The target was a family 1 glycosylhydrolase from Bacilli, possibly a single domain of the enzyme: VTLHHFDTPKRLFDQGDFLNRETIEAFVSYAIFCFHEFKEVKVWSTFNEIYPVATNQYLLGVFPPGIKYDFTKIVACLHNMMVAHARVVNYFKENELPGEIGVVHSLETKYAATDAPEDKHAAFLDDALSIRFLLDATYLGYYSTETLTALDEICEANQASYHFPEEDFVELKKASTRNDYLGINHYQCHFVN

The starting design was an 83-residue minibinder: MILLSMKGNTLRVTNFEDGIELAEADLNIDVDDEKIVQSPNRPDVTVVFSATPEPKGLFLLEVEEIESSGERSLFEVVIPKQN

In silico complex, binder last:
């Protein structure tokens, strides 16, 4: 039976959730508590759709936090959630806990609206942030040149920036070969011709 | 939702909601490859696994579930190769 048991307590959400590095520590502590409290659980997921969480808070900007397109915060949040995932996976495996652990990503395949070069480039950038960024962190443990090039372009166009502490990649690299599965949602729709 | 397990060359797809394994196949991610499997646990479902090599150390993985009714669900992901 698969259950997602990892939610940040509400007061941590009020403090900016995974934008705050302290939230990583709180998440790891919460995960450890759950592993020991719910020993009957055999299949664990750290997150259920990282990308929508970050984008709903900082890209779509309907109300709080009121910033519609803050890519600096989006990128930091995505990275910190992946670091939290990596730390939990590494704990799970290094302590030889029974069962399986993975992550569920909301992966939407992006297709260019036309064959025009600018439409293909827009699809590439959207794909890079929503898919490649997260899968590089999940399965490589570092960000590929292609991902970093896309991030640089997105950040330049939006007056944004990013910084990834080097120590985070120690955890990401170790976890990159330790995932038991990848959860994929049905949101990638049918393409019937 | 599906859970995709990739261990070596073996892909396994499990239905998230009930934990039932739908299909398993060995897939060569370095070439265009396709495997068609009638689900052993859901005989009304056929699963098509497809791999398409992509540049820069990536591959496109497609999993299509085809029900005997004719209904189809397609799951796609572009995955960086670990090896």
């Amino acid at each position: 039976v698969t259950l997602h048991h990892f939610d940040t307590p509400k007061r941590l959400f009020d403090q900016g959730d995974f934008l705050n590095r302290e939230t990583i520590e709180a998440f790891v502590s919460y995960a450890i508590f759950c592993f020991h409290e719910f020993k009957e659980v055999k299949v664990w997921s750290t997150f259920n759709e990282i990308y929508p969480v970050a984008t709903n808070q900082y890209l779509l900007g309907v109300f709080p936090p009121g910033i519609k397109y803050d890519f600096t915060k989006i990128v930091a949040c995505l990275h910190n959630m992946m670091v939290a995932h990596a730390r939990v996976v590494n704990y799970f495996k290094e302590n030889e806990l029974p069962g399986e652990i993975g992550v569920v990503h909301s992966l939407e395949t992006k297709y260019a609206a036309t064959d025009a070069p600018e439409d293909k480039h827009a699809a590439f950038l959207d794909d890079a942030l929503s898919i490649r960024f997260l899968l590089d962190a999940t399965y490589l443990g570092y960000y590929s040149t292609e991902t970093l090039t896309a991030l640089d372009e997105i950040c330049e166009a939006n007056q944004a920036s990013y910084h990834f502490p080097e120590e985070d990649f120690v955890e990401l690299k170790k976890a990159s070969t330790r995932n038991d599965y990848l959860g994929i949602n049905h949101y990638q729709c049918h393409f019937v011709n | 939702m599906i859970l995709l397990s990739m261990k070596g060359n073996t892909l396994r797809v499990t239905n998230f909601e009930d934990g039932i394994e739908l299909a398993e196949a060995d897939l060569n991610i370095d070439v265009d490859d396709e495997k068609i499997v009638q689900s052993p646990n859901r005989p009304d479902v056929t699963v098509v696994f497809s791999a398409t090599p992509e540049p820069k150390g990536l591959f496109l993985l497609e999993v299509e579930e085809i029900e005997s009714s004719g209904e189809r669900s397609l799951f796609e992901v572009v995955i960086p190769k670990q090896n």

All structures and binding outcomes described here were computed, not measured.

The site combined a target strand, around Tyr181 to Asn185, with a neighbouring helical surface. The binder's first strand paired with the target strand through backbone hydrogen bonds. On the helical side, binder Pro80 rested against target Leu135 and Leu140, binder Met6 and Gln82 met target Tyr139, and binder Leu58 lay against target Arg132. Each candidate was built from the best design so far, the incumbent, and compared with it.

The first candidate put tyrosine in place of binder Ile79, a strand residue that only grazed target Tyr139. The predicted verdict was reduced binding. The binder could no longer be placed reliably, so there were no new contacts to read, though the larger ring may have lacked room.

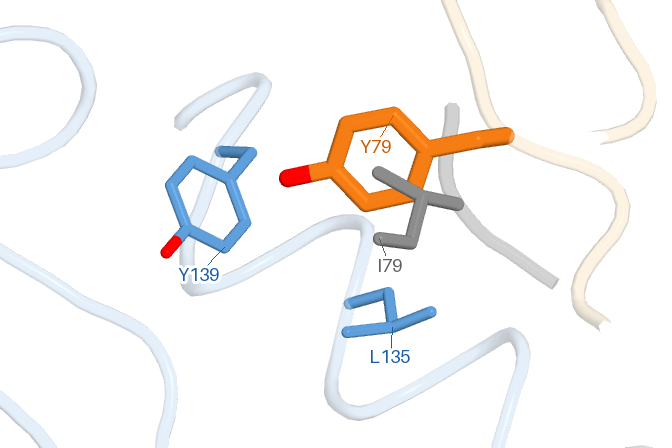
Tyrosine (orange) in place of binder Ile79 (gray), with target Leu135 and Tyr139 in blue. The close-ups each come from a single predicted structure, whose polar contacts are dashed; only those that persist from model to model count as bonds in the text.

Next came alanine in place of binder Lys56, a loop residue touching target Glu146, together with phenylalanine in place of Leu58, which touched target Arg132. Modelled binding was judged equivalent, and the starting design stayed. Ala56 still met Glu146, while Phe58 only brushed target Arg132, Asp136, Ser144 and Glu146, a polar patch that probably offered the ring little.

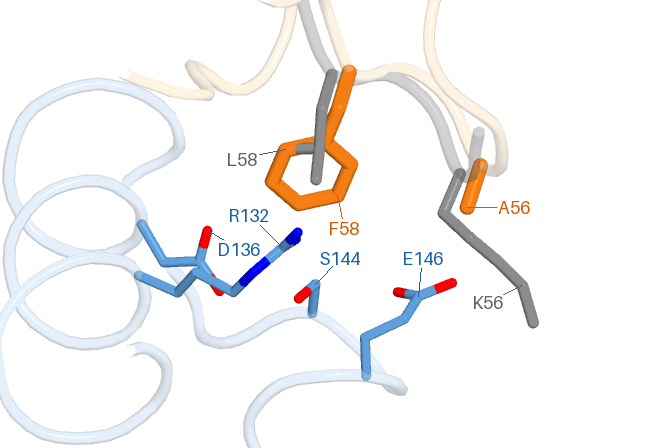
Phenylalanine in place of binder Leu58 and alanine in place of Lys56, with target Arg132, Asp136, Ser144 and Glu146.

Serine was tried in place of binder Ile2, which lay against target Ile184 and hydrogen-bonded to it, backbone to backbone. Against the incumbent, predicted binding was stronger, and Ser2 was carried forward. The binder shifted along the target strand: its residue 2 now paired with target His186, and its Leu4 with target Ile184. Since these bonds came from the backbone, the gain may have reflected the new alignment more than the serine hydroxyl.

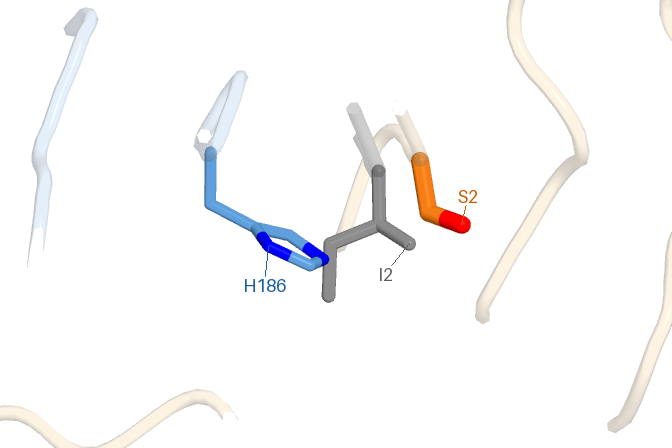
Serine in place of binder Ile2, with target His186 and the old binder laid onto the new pose.

Binder Pro80 nestled against target Leu135 and Leu140. With phenylalanine in its place, the computed affinity fell sharply, and no dependable bound structure emerged. Proline is compact and restrains the backbone, so a bulky aromatic could have spoiled either the fit or the local shape.

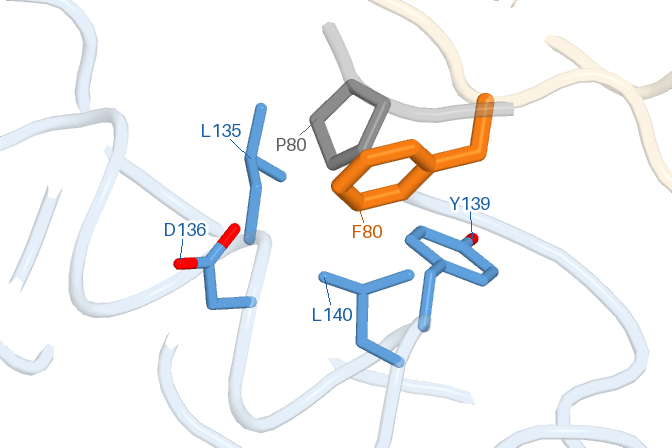
Phenylalanine in place of binder Pro80, with target Leu135, Asp136, Tyr139 and Leu140.

Phenylalanine also went in place of binder Gln82, a loop residue that leaned on target Tyr139 and hydrogen-bonded to the backbone of target Ser176. The verdict was reduced predicted binding. Phe82 touched target Tyr139 and Leu182 but could not make the hydrogen bond. The pose also moved, taking binder Met6 and Ile79 off Tyr139, and these losses plausibly outweighed the added hydrophobic contact.

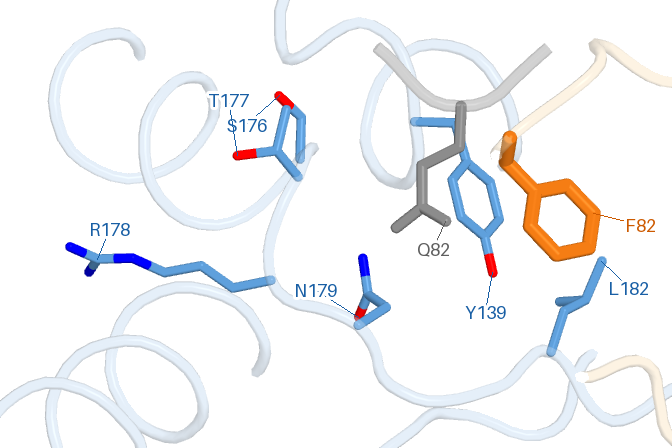
Phenylalanine in place of binder Gln82, with target Tyr139, Ser176 to Asn179, and Leu182.

Leucine in place of the same Gln82 brought a side chain closer to the original size. Its modelled binding was judged worse. Leu82 kept the Tyr139 contact without the Ser176 bond, while binder Met6 and Ile79 again left Tyr139, and binder Leu58 left target Arg132. Together, the two substitutions suggested that glutamine's polar amide helped seat this end of the binder.

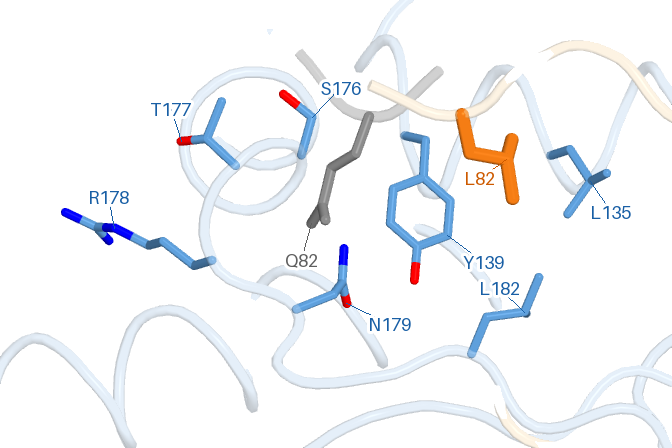
Leucine in place of binder Gln82, with target Leu135, Tyr139, Ser176 to Asn179, and Leu182.

Another candidate had tyrosine in place of binder Ser2, whose backbone paired with target His186. Relative to the incumbent, expected binding was equivalent, so serine stayed. Tyr2 preserved the backbone bond and laid its ring against His186. There appeared to be room for a large side chain, but little reward.

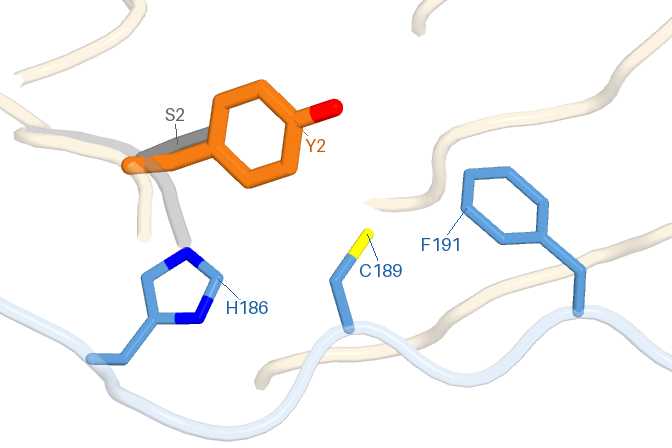
Tyrosine in place of binder Ser2, with target His186, Cys189 and Phe191.

Binder Lys81 sat in a loop, in glancing contact with target Tyr139 and Leu140. With arginine in its place, predicted affinity stayed about where it was, and lysine was retained. Arg81 skimmed the same residues, consistent with a peripheral position where one positive side chain served as well as another.

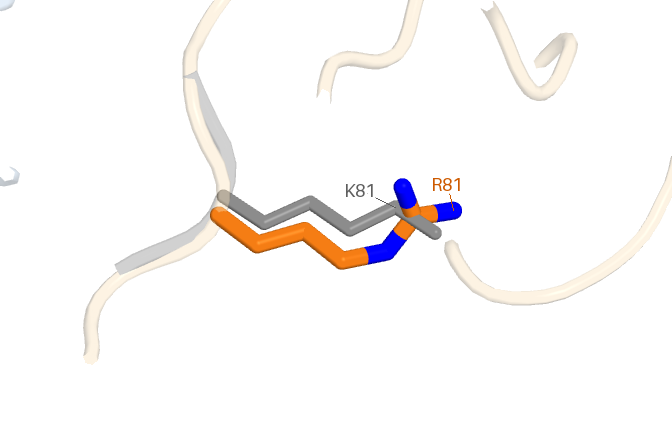
Arginine in place of binder Lys81, with no target residue near enough to be drawn.

Arginine was then put in place of binder Met6, which lay against target Tyr139 and paired with the backbone of target Leu182. The computed verdict was greatly reduced binding. No trustworthy pose remained. A likely explanation was that methionine occupied a sheltered, nonpolar spot where a charge would be costly to bury.

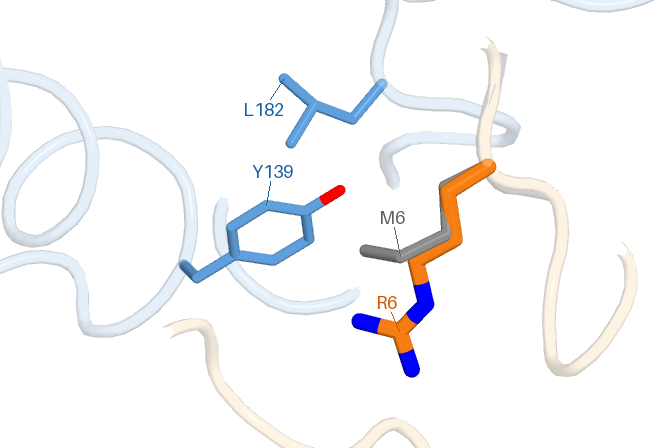
Arginine in place of binder Met6, with target Tyr139 and Leu182.

Arginine in place of binder Glu76 reversed the charge of a strand residue whose backbone hydrogen-bonded to target Thr109. Predicted binding was judged equivalent, and the substitution was not kept. Arg76 held that bond and added contact with target Thr109 and Tyr111, while binder Leu3 lost touch with target Asn185. A bond made by the backbone can survive a side-chain swap, which may explain the tolerance.

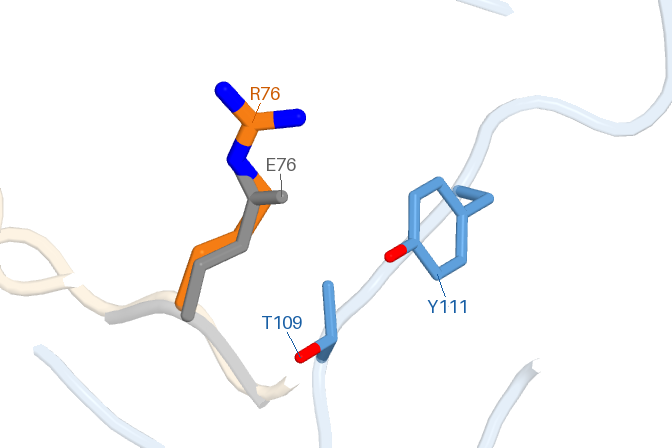
Arginine in place of binder Glu76, with target Thr109 and Tyr111.

One position along, phenylalanine went in place of binder Val77, which lightly contacted target Leu107, Ile131 and Leu135. Against the incumbent, modelled binding was far weaker, and the binder's placement became uncertain. The surroundings were hydrophobic but probably too tight for a ring, a reminder that light contact need not mean spare room.

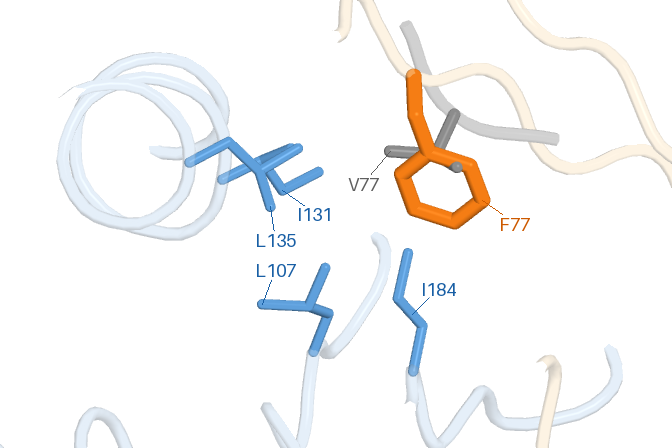
Phenylalanine in place of binder Val77, with target Leu107, Ile131, Leu135 and Ile184.

The next candidate combined isoleucine in place of binder Ser2 with arginine in place of Glu76. The old residues had bonded through their backbones to target His186 and Thr109, respectively. With both substitutions, predicted affinity fell steeply. The binder slid back, pairing its Ile2 with target Ile184 and its Leu4 with target Leu182, while Arg76 added a hydrogen bond to target Tyr111. Arg76 alone had been neutral, so suspicion fell on Ile2 or on the combination.

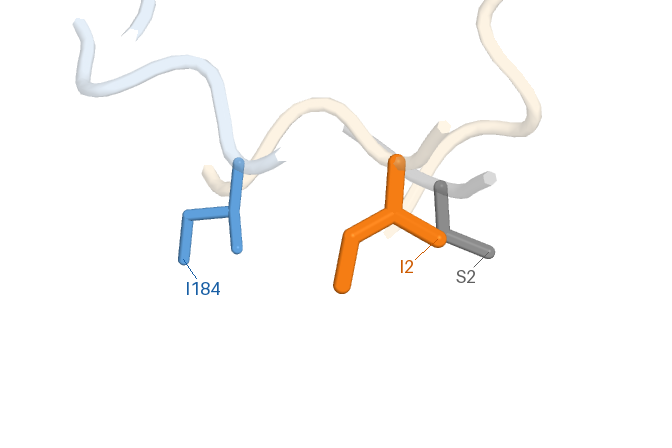
Isoleucine in place of binder Ser2, with target Ile184 and the old binder laid onto the new pose.

Arginine was tried in place of binder Leu58, the strand residue resting on target Arg132. The predicted verdict was improved binding, and Arg58 joined the incumbent. It formed a salt bridge with target Asp136 and a hydrogen bond with target Ser144, which apparently outweighed the nearby positive charge of Arg132. Neither leucine nor phenylalanine could have offered this patch such polar interactions.

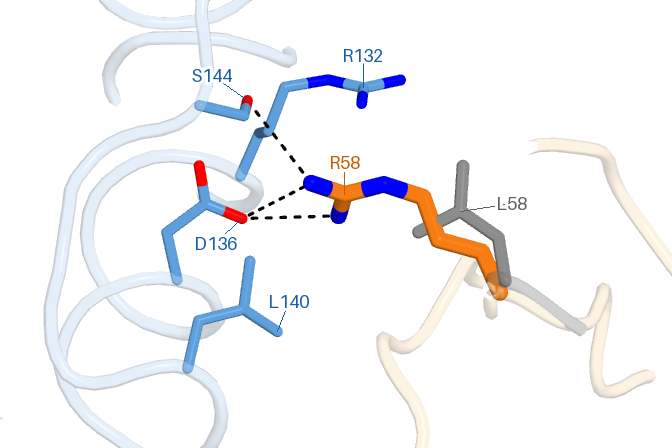
Arginine in place of binder Leu58, with target Arg132, Asp136, Leu140 and Ser144.

Then came arginine in place of binder Ser5 and tyrosine in place of Glu67. Ser5 had just reached target Leu182 and Gly183, and Glu67 had no persistent target contact. Computed binding was judged better, and both substitutions were carried forward. Arg5 made a salt bridge with target Glu100 and lay along target Tyr181, whereas Tyr67 found no regular partner in this model. The contacts pointed toward Arg5, but the paired change could not settle the credit.

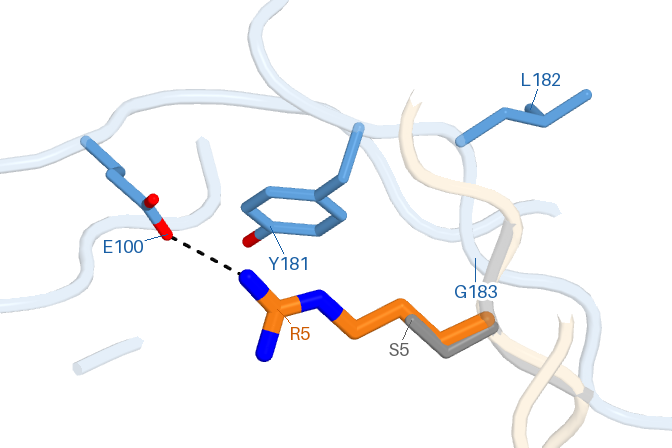
Arginine in place of binder Ser5, with target Glu100, Tyr181, Leu182 and Gly183.

On this background, isoleucine went in place of binder Ser2, which touched target His186 and paired with its backbone. Against the incumbent, predicted binding was stronger, and Ile2 was kept. It paired with target Ile184 while still touching His186. Binder Leu4 took over the backbone bond to target Leu182 from binder Met6, and binder Leu3 met target Tyr181. Isoleucine had ranked below serine earlier, so its value seemed to depend on the rest of the binder. Perhaps Arg5 now favored this alignment, although the contacts did not prove it.

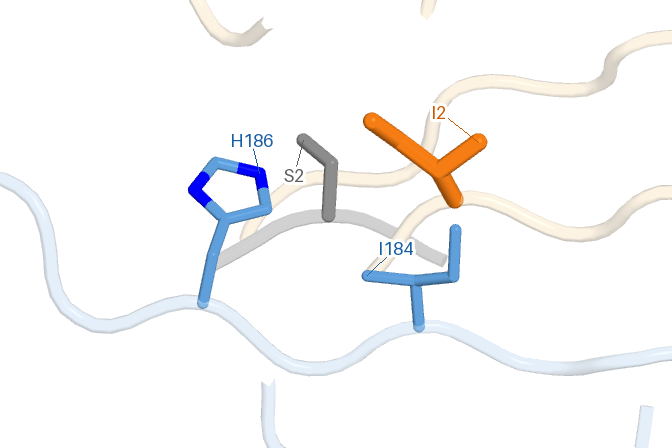
Isoleucine in place of binder Ser2, with target Ile184 and His186 and the old binder laid onto the new pose.

Binder Arg5 formed a salt bridge with target Glu100 and leaned on target Tyr181. With glutamate in its place, expected affinity fell. Glu5 lost both interactions and only skimmed target Leu182 and Gly183, and the strand pairing slipped toward target His186. This single substitution supported a role for Arg5, though repulsion between the two glutamates may have added to the loss.

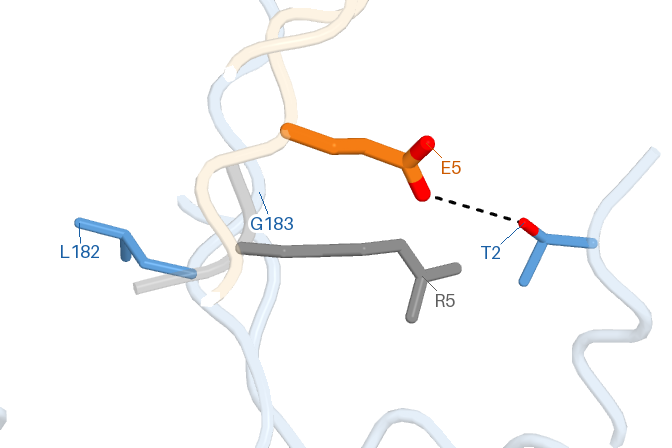
Glutamate in place of binder Arg5, with target Thr2, Leu182 and Gly183 and the old binder laid onto the new pose.

Tyrosine in place of the same Arg5 was combined with valine in place of binder Phe16, a strand residue with no lasting target contact. The modelled verdict was reduced binding. Tyr5 touched the target's Leu3 and Tyr181 but offered no salt bridge, Val16 grazed target Asn185, and the pairing again moved toward His186. Losing the positive charge was a plausible cause, but removing Phe16 could also have mattered.

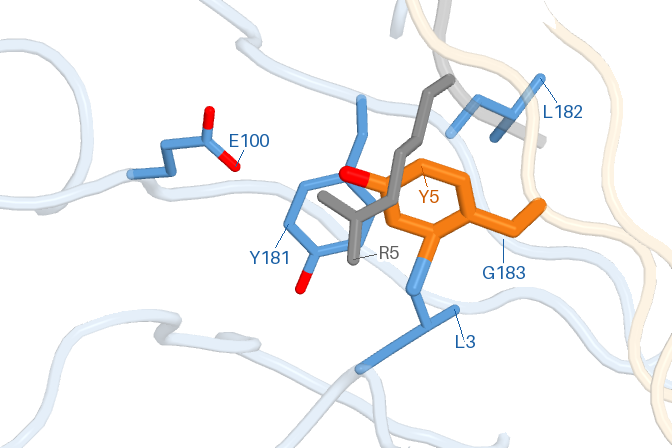
Tyrosine in place of binder Arg5, with target Leu3, Glu100 and Tyr181 to Gly183 and the old binder laid onto the new pose.

The best design overall carried Arg5, Arg58 and Tyr67, with position 2 back at its starting isoleucine: MILLRMKGNTLRVTNFEDGIELAEADLNIDVDDEKIVQSPNRPDVTVVFSATPEPKGRFLLEVEEIYSSGERSLFEVVIPKQN

It was predicted to bind far better than the start, with a confidently modelled interface. In that structure, binder Tyr67 did reach target His190, although its substitution was never tested alone.

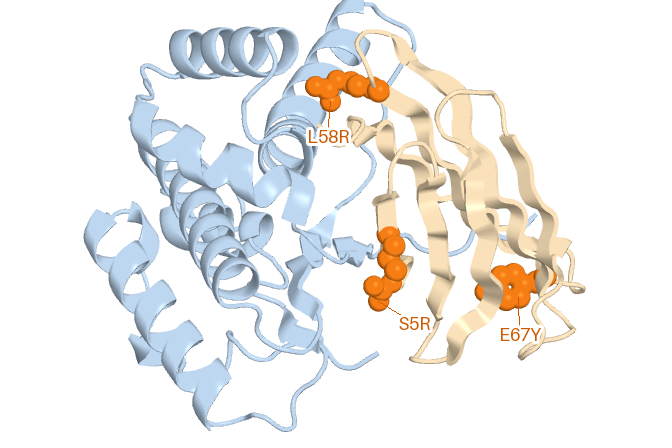
The whole final complex, with the target pale blue, the binder pale orange, and side chains that differ from the start as orange spheres.

For this target, the predictions favored a binder strand paired with target Leu182 and Ile184 through positions 4 and 2, supported by long, positive side chains. Arginine suited position 5, reaching target Glu100 and Tyr181, and position 58, reaching target Asp136 and Ser144. Position 2 depended on context, with serine preferred at first and isoleucine once Arg5, Arg58 and Tyr67 were present. Toward the helices, the favored binder residues were a nonpolar methionine at 6, compact valine, isoleucine and proline at 77, 79 and 80, and a hydrogen-bonding glutamine at 82. The predictions argued against aromatic rings at 77, 79 or 80, arginine at 6, a negative charge at 5, and hydrophobic replacements at 82.